# Reading a nanobody interface, one mutant at a time

Our target is an archaeal LpdD-like chaperone-like domain-containing protein, or possibly one domain of it: MWFEGKGRTAVWCSLVKLGDGLVFCIGGGDETHIGAVSVAVPYKQKDNEWSVSTSTITLPYHRDDVLTRIMTEKVAKATGKVVVAVGGVHLEGAARNEIDEVVRNMEKLAERVAAELRTSVATDTVK

Our starting binder is a nanobody of 113 residues: EVQLVESGGGVVQPGGSLRLSCVASRISYEIKLAAWYRQTPGNQRDWLATIDDSGDTGYADSVKGRFTVSRDNAKNTVYLQMNSLRPEDTALYYCRDMERGYWGQGTLVTVSS

Folding the sequences together gives this model.
């Protein structure tokens, strides 16, 4: 597993390989819940860089689609693999700055995970 | 029916040390992401430290440099080493499984002269 951040705004993820694809559970905050699911499908458009096409299902009254999209898009772009992320973060009575910090922490987490998995594609090692 | 069990609390003088332990009630239960919290009367539980299954750690500023979280995967145990204890560290200390959301019962630490 990986985590990023301090206190109430910390986020975490776990990874399961599914064939050539990657499945993440994401959580954090005061409680974890299922608030969204995203899938990112990599493709090459030009410039030999991966692009991604993302589809997201959001449960009613949840804004966790931002978090699942961040994870899937960052990791799929870095690895060239199909990536799924499911989960979400609940913050009781959250202020706007706390919501923004959760998003920033997920961005940092996804960047770290993407960097680690890019390296492990050569070694076939995951966490 | 997994329970997290904290131990190692007690009474200690300022400047002293304690080591808290957290275990799951079932040997096959793995705590992949553990955190320590503390609570004083009339206040919310405050986050102190987190450790993941790779051994990466994070600390609250109030305890950084004094407290160390660690784990022994062979014993399925998470530790909190508390050094240079102060009267304001007096609290009920909790272990939490962050993935599953489970809490322990708490262990009391009293720092008094």
């Amino acid at each position: 597993m990986w985590f990023e951040g301090k206190g109430r705004t910390a986020v975490w993820c776990s990874l399961v390989k599914l064939g050539d694809g990657l499945v993440f559970c994401i959580g954090g905050g005061d409680e974890t819940h299922i608030g969204a699911v995203s899938v990112a499908v990599p493709y090459k458009q030009k410039d030999n860089e991966w692009s991604v096409s993302t589809s997201t299902i959001t449960l009613p009254y949840h804004r966790d689609d931002v978090l699942t999209r961040i994870m899937t898009e960052k990791v799929a772009k870095a690895t060239g693999k199909v990536v799924v992320a499911v989960g979400g973060v609940h913050l009781e009575g959250a202020a706007r700055n706390e919501i923004d910090e959760v998003v920033r922490n997920m961005e940092k987490l996804a960047e770290r995970v993407a960097a680690e998995l890019r390296t492990s594609v050569a070694t076939d090692t995951v966490k | 029916e997994v329970q997290l069990v904290e131990s190692g609390g007690g009474v200690v003088q300022p400047g002293g040390s304690l080591r808290l332990s957290c275990v799951a009630s079932r040997i096959s239960y793995e705590i992949k992401l553990a955190a320590w919290y503390r609570q004083t009367p009339g206040n919310q539980r405050d986050w102190l430290a987190t450790i993941d299954d790779s051994g990466d750690t994070g600390y609250a500023d109030s305890v950084k440099g004094r407290f160390t979280v660690s784990r022994d995967n062979a014993k399925n145990t998470v530790y909190l080493q508390m050094n240079s204890l102060r009267p304001e560290d007096t609290a009920l200390y909790y272990c939490r499984d962050m993935e599953r959301g489970y809490w322990g019962q708490g262990t009391l630490v009293t720092v008094s002269s």

Every structure and binding effect we discuss is computed, with nothing measured. Numbering runs sequentially along each chain, rather than by an antibody scheme.

Let's look at the site. The binder's three variable loops, the CDRs, gather around the target's M1 and two aromatic strand residues, F3 and W12. The binder's framework meets the target's loop at K6 and G7, and polar contacts reach the target's D30 and K127. Each mutant is made from the running best and compared with it.

## 1. L33M and S54K

We begin with a pair of substitutions. The binder's L33, in CDR1, nestles against the target's M1, F3 and W12, while S54, in CDR2, only grazes the target's K127.

Put simply, the pair is predicted to make this binder stick far less tightly, so we keep the starting design. The mutant has no reliable pose. Flexible methionine may fit less well than leucine, or the new lysine may repel the target's K127, but we cannot separate the two.

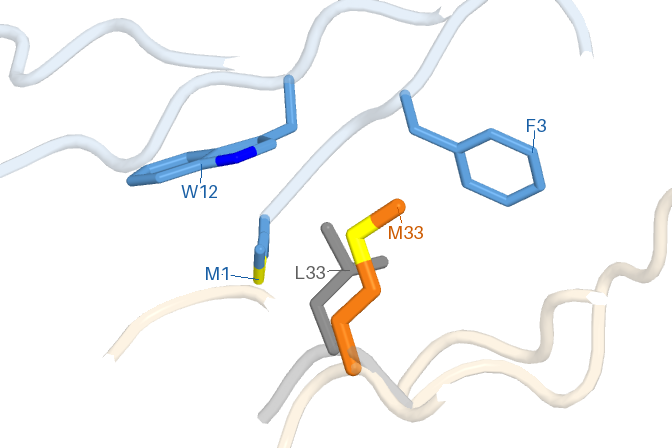
L33M beside the target's M1, F3 and W12, with the old side chain gray, the new one orange and target residues blue. Here and below, any dashes link polar atoms that lie close in one sampled model; the description keeps to bonds found in a majority of the models.

## 2. T50D

The binder's T50, in CDR2, rests against the target's F3. Here it becomes aspartate.

Against the target, T50D makes for a much worse predicted binder, and we drop it. No dependable placement emerges. Threonine offers the ring a methyl group, whereas aspartate probably brings a charge that is costly to shield from water.

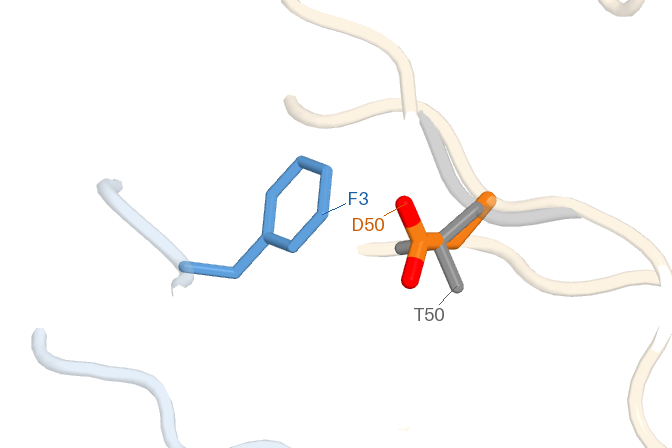
T50D near the target's F3, with the mutant laid onto the earlier design's pose.

## 3. L33I and R96K

Now the binder's L33, against the target's M1, F3 and W12, becomes isoleucine. In CDR3, R96, which hydrogen-bonds to the backbone of the target's D30, becomes lysine.

Computationally, this mutant binds very unfavorably compared with the running best, which stays. Its position on the target is uncertain. Both substitutions preserve general chemistry while altering shape, and either could be responsible.

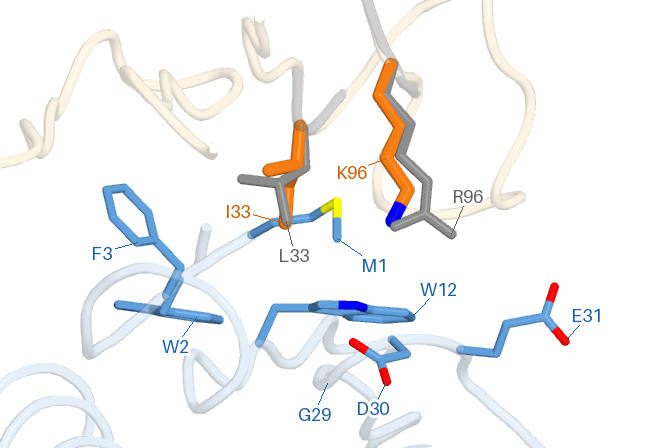
L33I and R96K, laid onto the earlier pose, near target residues including M1, F3, W12 and D30.

## 4. L33I

Take L33I alone, changing only the binder's leucine that meets the target's M1, F3 and W12.

The predicted outcome is a large loss of binding, and leucine stays. Again there is no trustworthy pose. Isoleucine is just as large but branches nearer the backbone, so this spot seems to demand a particular shape. Since L33I suffices for the loss, the effect of R96K remains unknown.

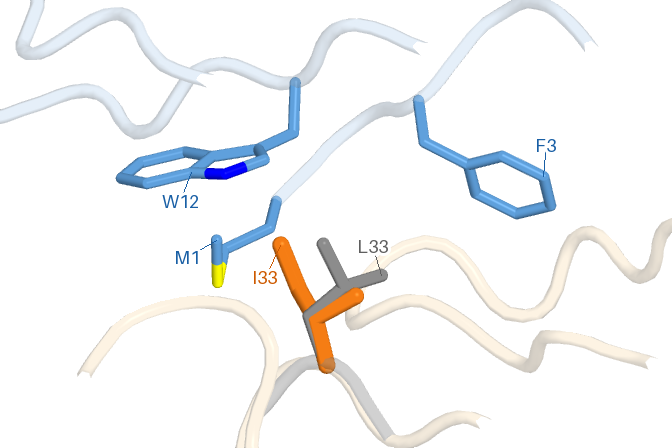
L33I beside the target's M1, F3 and W12, laid onto the earlier pose.

## 5. D52Y

The binder's D52, in CDR2, lies against the target's F3. We replace it with tyrosine.

The sequence containing D52Y is predicted to bind far more loosely, and is set aside. It finds no convincing position on the target. Aromatic rings often pair well, but there may be no room for one here.

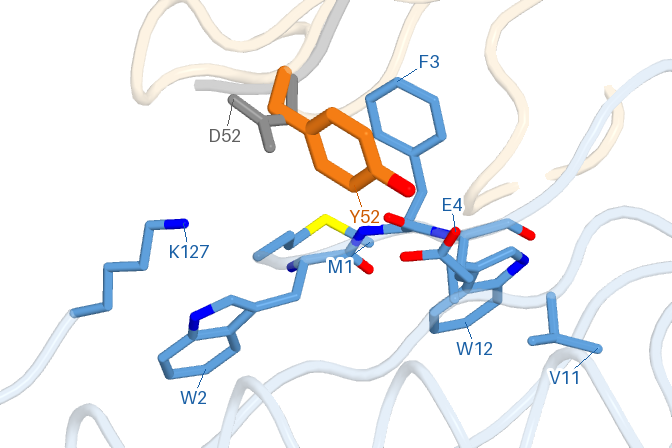
D52Y, laid onto the earlier pose, among target residues including M1, W2, F3 and W12.

## 6. S54L

The binder's S54, in faint contact with the target's K127, now becomes leucine.

Put simply, S54L is expected to make this binder stick much less tightly, so serine stays. The pose is unresolved, and such a faint original contact explains little. Perhaps a small polar residue suits this part of the binder's loop.

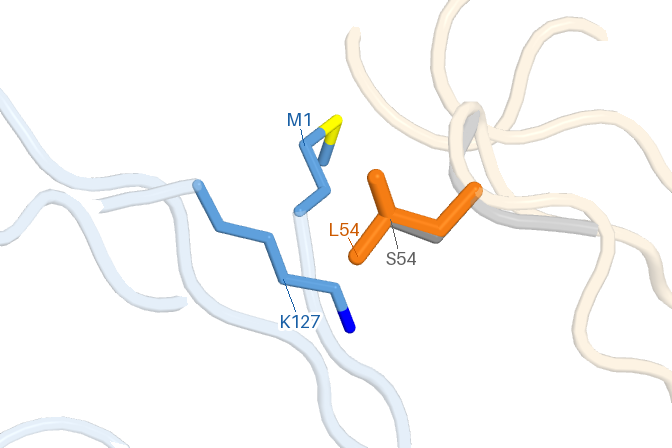
S54L near the target's M1 and K127, laid onto the earlier pose.

## 7. D53I

Next door in CDR2, the binder's D53 hydrogen-bonds to the backbone of the target's M1. We try isoleucine.

Against the target, D53I makes for a far worse predicted binder, and we leave it behind. No placement is reliable. Isoleucine's side chain cannot hydrogen-bond, which may matter in this particular design, though without a pose we cannot tell.

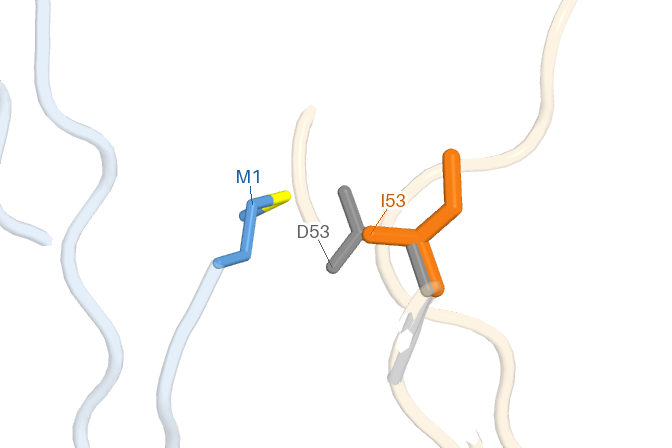
D53I beside the target's M1, laid onto the earlier pose.

## 8. E99L

In CDR3, the binder's E99 leans on the target's M1 and W12. It becomes leucine.

Computationally, E99L binds much less favorably than the running best, which is still the starting design. We get no credible pose. Although those target neighbors are hydrophobic, glutamate may suit them by offering its carbon stem while its charged tip stays in water.

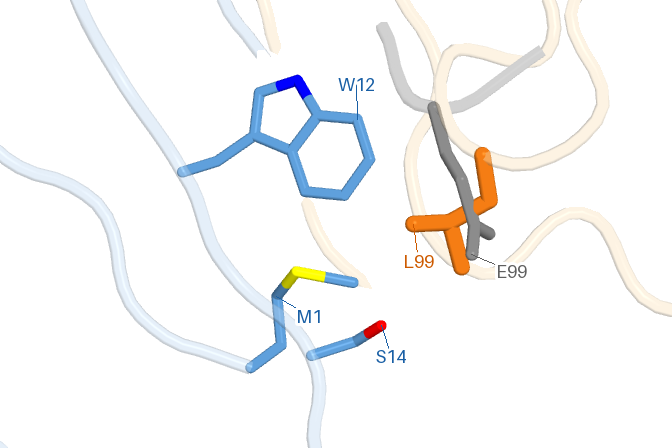
E99L with the target's M1, W12 and S14.

## 9. D56Y

The binder's D56, in CDR2, forms a salt bridge with the target's last residue, K127. Here it becomes tyrosine.

The predicted outcome is a gain in binding, and this mutant becomes the running best. Y56 lies against the target's F3 and against R112, on a helix. Elsewhere, the binder's M98 gains a backbone hydrogen bond to the target's W12. Covering more of the folded surface is plausibly worth more than a salt bridge to a chain end that may be mobile.

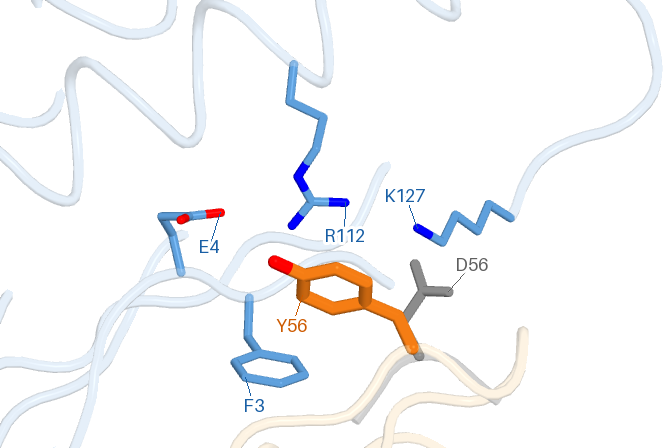
D56Y with the target's F3, E4, R112 and K127.

## 10. D53I and M98E

With Y56 in place, we change the binder's D53, hydrogen-bonded to the target's M1, and its CDR3 residue M98, with that backbone hydrogen bond to the target's W12.

The sequence containing both is predicted to bind with about unchanged tightness, so the running best stands. I53 merely brushes the target's M1, and E98 its W12. Neither hydrogen bond appears essential now, although the substitutions could be offsetting each other.

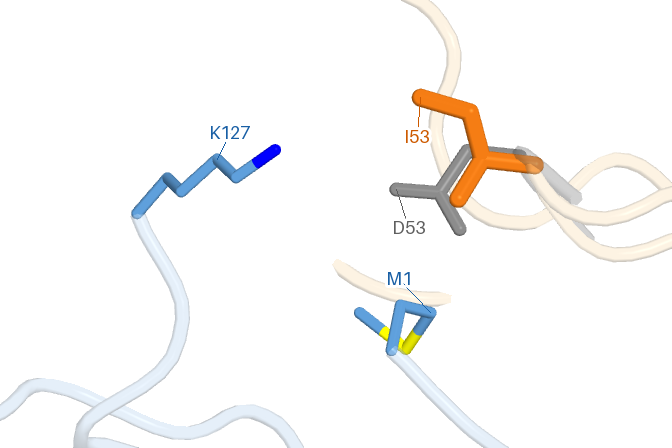
D53I near the target's M1 and K127.

## 11. S28T

The binder's S28, in CDR1, has no lasting contact with the target. It becomes threonine.

Put simply, S28T is predicted to leave this binder sticking much as before, and we keep serine. Threonine makes no stable contact either, so its extra methyl probably has nothing to engage.

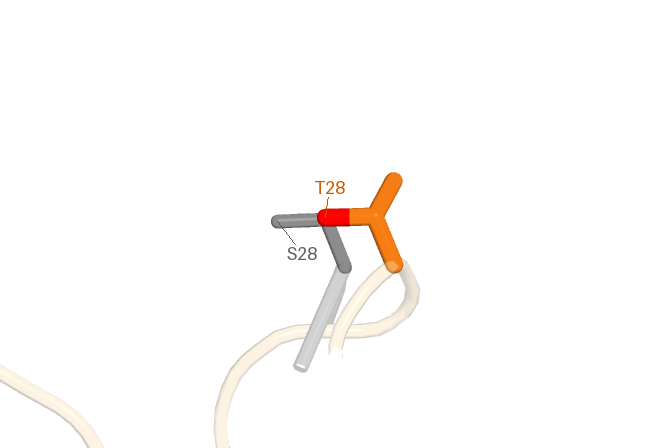
S28T, with no target residue close enough to be drawn.

## 12. D52A

We return to the binder's D52, against the target's F3, this time with alanine.

Against the target, D52A makes for a better predicted binder, and it joins Y56 in the running best. A52 still touches the target's F3. Alanine likely keeps that contact while removing a charge from beside the ring. Recall the tyrosine result, albeit in an earlier design: together they suggest a small, nonpolar space.

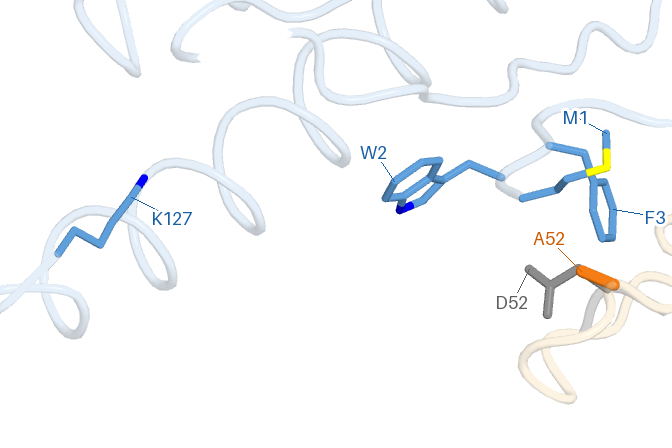
D52A with the target's M1, W2, F3 and K127.

## 13. T57S and G58E

The binder's T57 and G58, both in CDR2, each make only glancing contact with the target's F3. They become serine and glutamate.

Computationally, this pair binds favorably compared with the running best, and both substitutions are carried forward. S57 remains peripheral, while E58 settles against the target's F3. The binder's framework K64 also comes near the target's K6, a like charge. Added coverage of the ring may outweigh any repulsion, but neither substitution is tested alone, so the credit belongs to the pair.

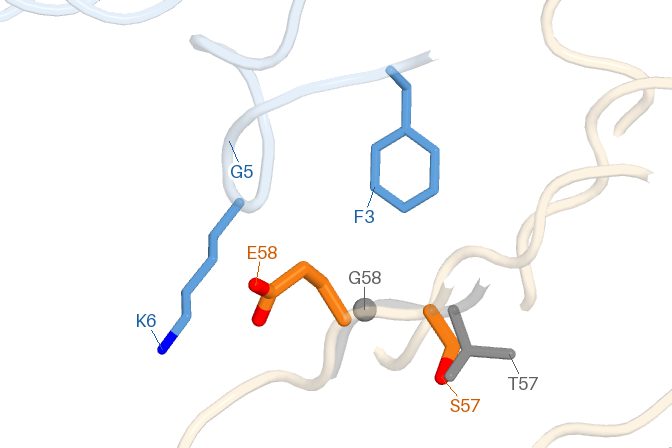
G58E and T57S with the target's F3, G5 and K6.

## 14. Y56K

Now the binder's Y56, lying against the target's F3 and R112, becomes lysine.

The predicted outcome is no real change in binding, and tyrosine stays. K56 touches the same target residues, despite bringing a positive charge close to R112. Its long carbon chain can apparently stand in for the ring, so reach may matter more here than aromatic character.

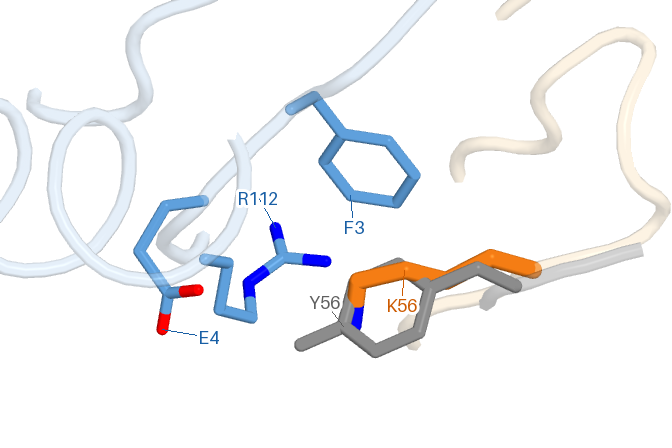
Y56K with the target's F3, E4 and R112.

## 15. S57G and Y59V

In CDR2, the binder's S57 skims the target's F3, and Y59 skims the target's K6. They become glycine and valine.

The sequence containing both is predicted to bind more loosely, and we discard it. The same light contacts persist, so they do not explain the loss. Glycine's flexibility or the missing ring might unsettle the binder's own structure.

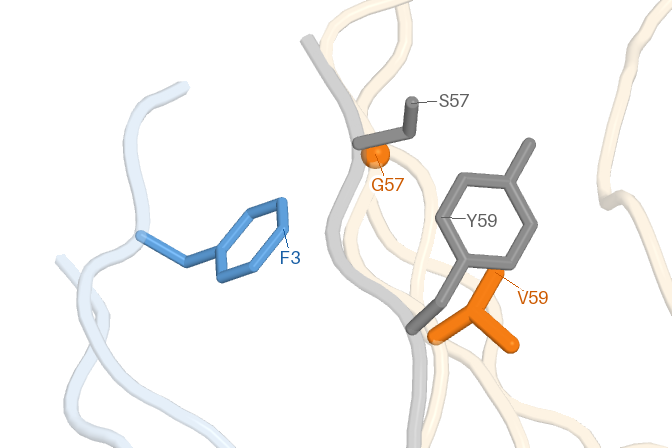
S57G and Y59V with the target's F3.

## 16. L33F

Back in CDR1, the binder's L33 sits against the target's M1, F3 and W12. We try phenylalanine.

Put simply, L33F is predicted to make this binder stick far less tightly, and leucine remains. F33 touches the same target residues, but the binder's D53 loses its hydrogen bond to the target's M1. The larger ring may distort a close fit, with the lost bond perhaps only a symptom.

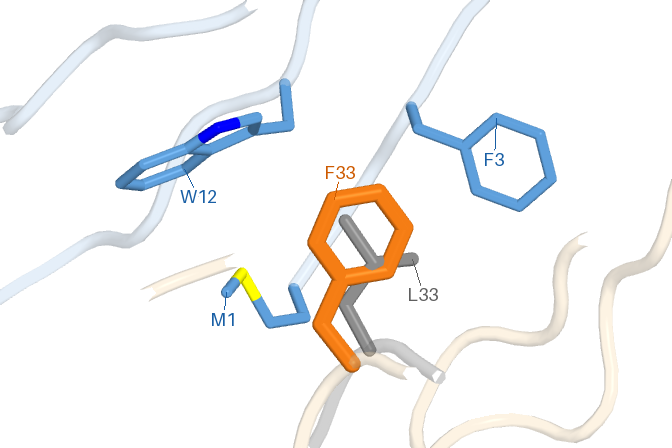
L33F with the target's M1, F3 and W12.

## 17. D53I

We make D53I alone in the running best, where the binder's aspartate still hydrogen-bonds to the backbone of the target's M1.

Against the target, this makes for an essentially unchanged predicted binder, and aspartate stays. I53 only grazes the target's M1. Remember that the same substitution is very costly in the starting design. Presumably the contacts added since then make this bond dispensable.

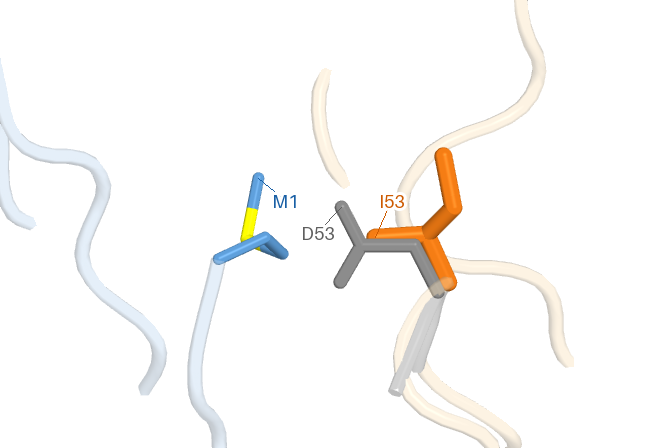
D53I beside the target's M1.

## 18. I51F

The binder's I51, in CDR2, makes marginal contact with the target's F3. It becomes phenylalanine.

Computationally, I51F binds unfavorably compared with the running best, so isoleucine stays. F51 engages the target's F3 no more closely, leaving the loss unexplained by contacts. This position usually faces into a nanobody's core, where a ring might crowd its neighbors.

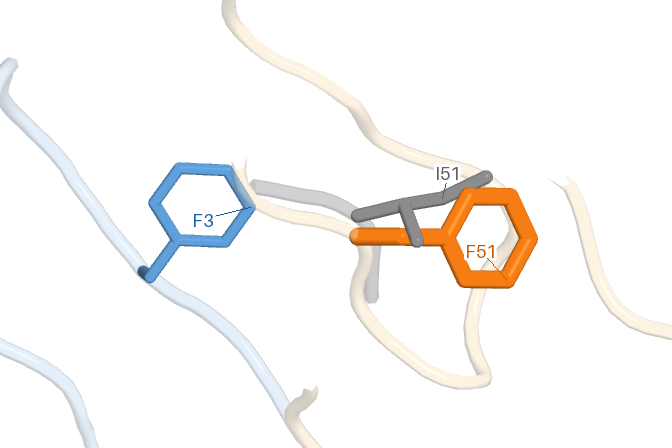
I51F near the target's F3.

## What this target wants

The best design overall is mutant 13, carrying D52A, D56Y, T57S and G58E. Its modelled interface is confident, and it is predicted to bind far better than the starting design.

Here is its sequence: EVQLVESGGGVVQPGGSLRLSCVASRISYEIKLAAWYRQTPGNQRDWLATIADSGYSEYADSVKGRFTVSRDNAKNTVYLQMNSLRPEDTALYYCRDMERGYWGQGTLVTVSS

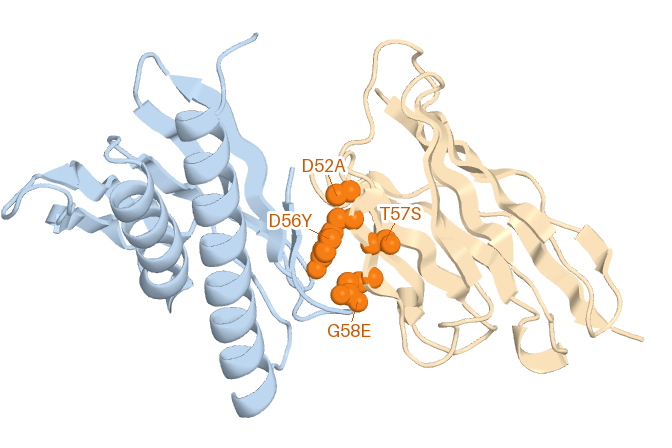
The whole final complex, with the target pale blue, the binder pale orange and side chains that differ from the start as orange spheres.

Above all, the predictions favor a close fit around the target's F3. On the binder, that means leucine at 33, also meeting the target's M1 and W12, threonine rather than aspartate at 50, and a small nonpolar residue at 52. Position 56 favors tyrosine or lysine, long enough to span the target's F3 and R112. S57 and E58 are favored as a pair.

Around that center, the predictions favor keeping the binder's E99 against the target's M1 and W12, along with I51 and S54. The binder's K32, W47, D61 and R96 hold their contacts in the final design, but none is tested alone. The hydrogen bond from the binder's D53 seems optional in the improved designs.

What the predictions discourage is reshaping binder position 33, putting aspartate at 50, adding bulk at 51, 52 or 54, placing leucine at 99, and combining G57 with V59. Even beside this target's hydrophobic residues, a side chain appears to need a matching size and shape.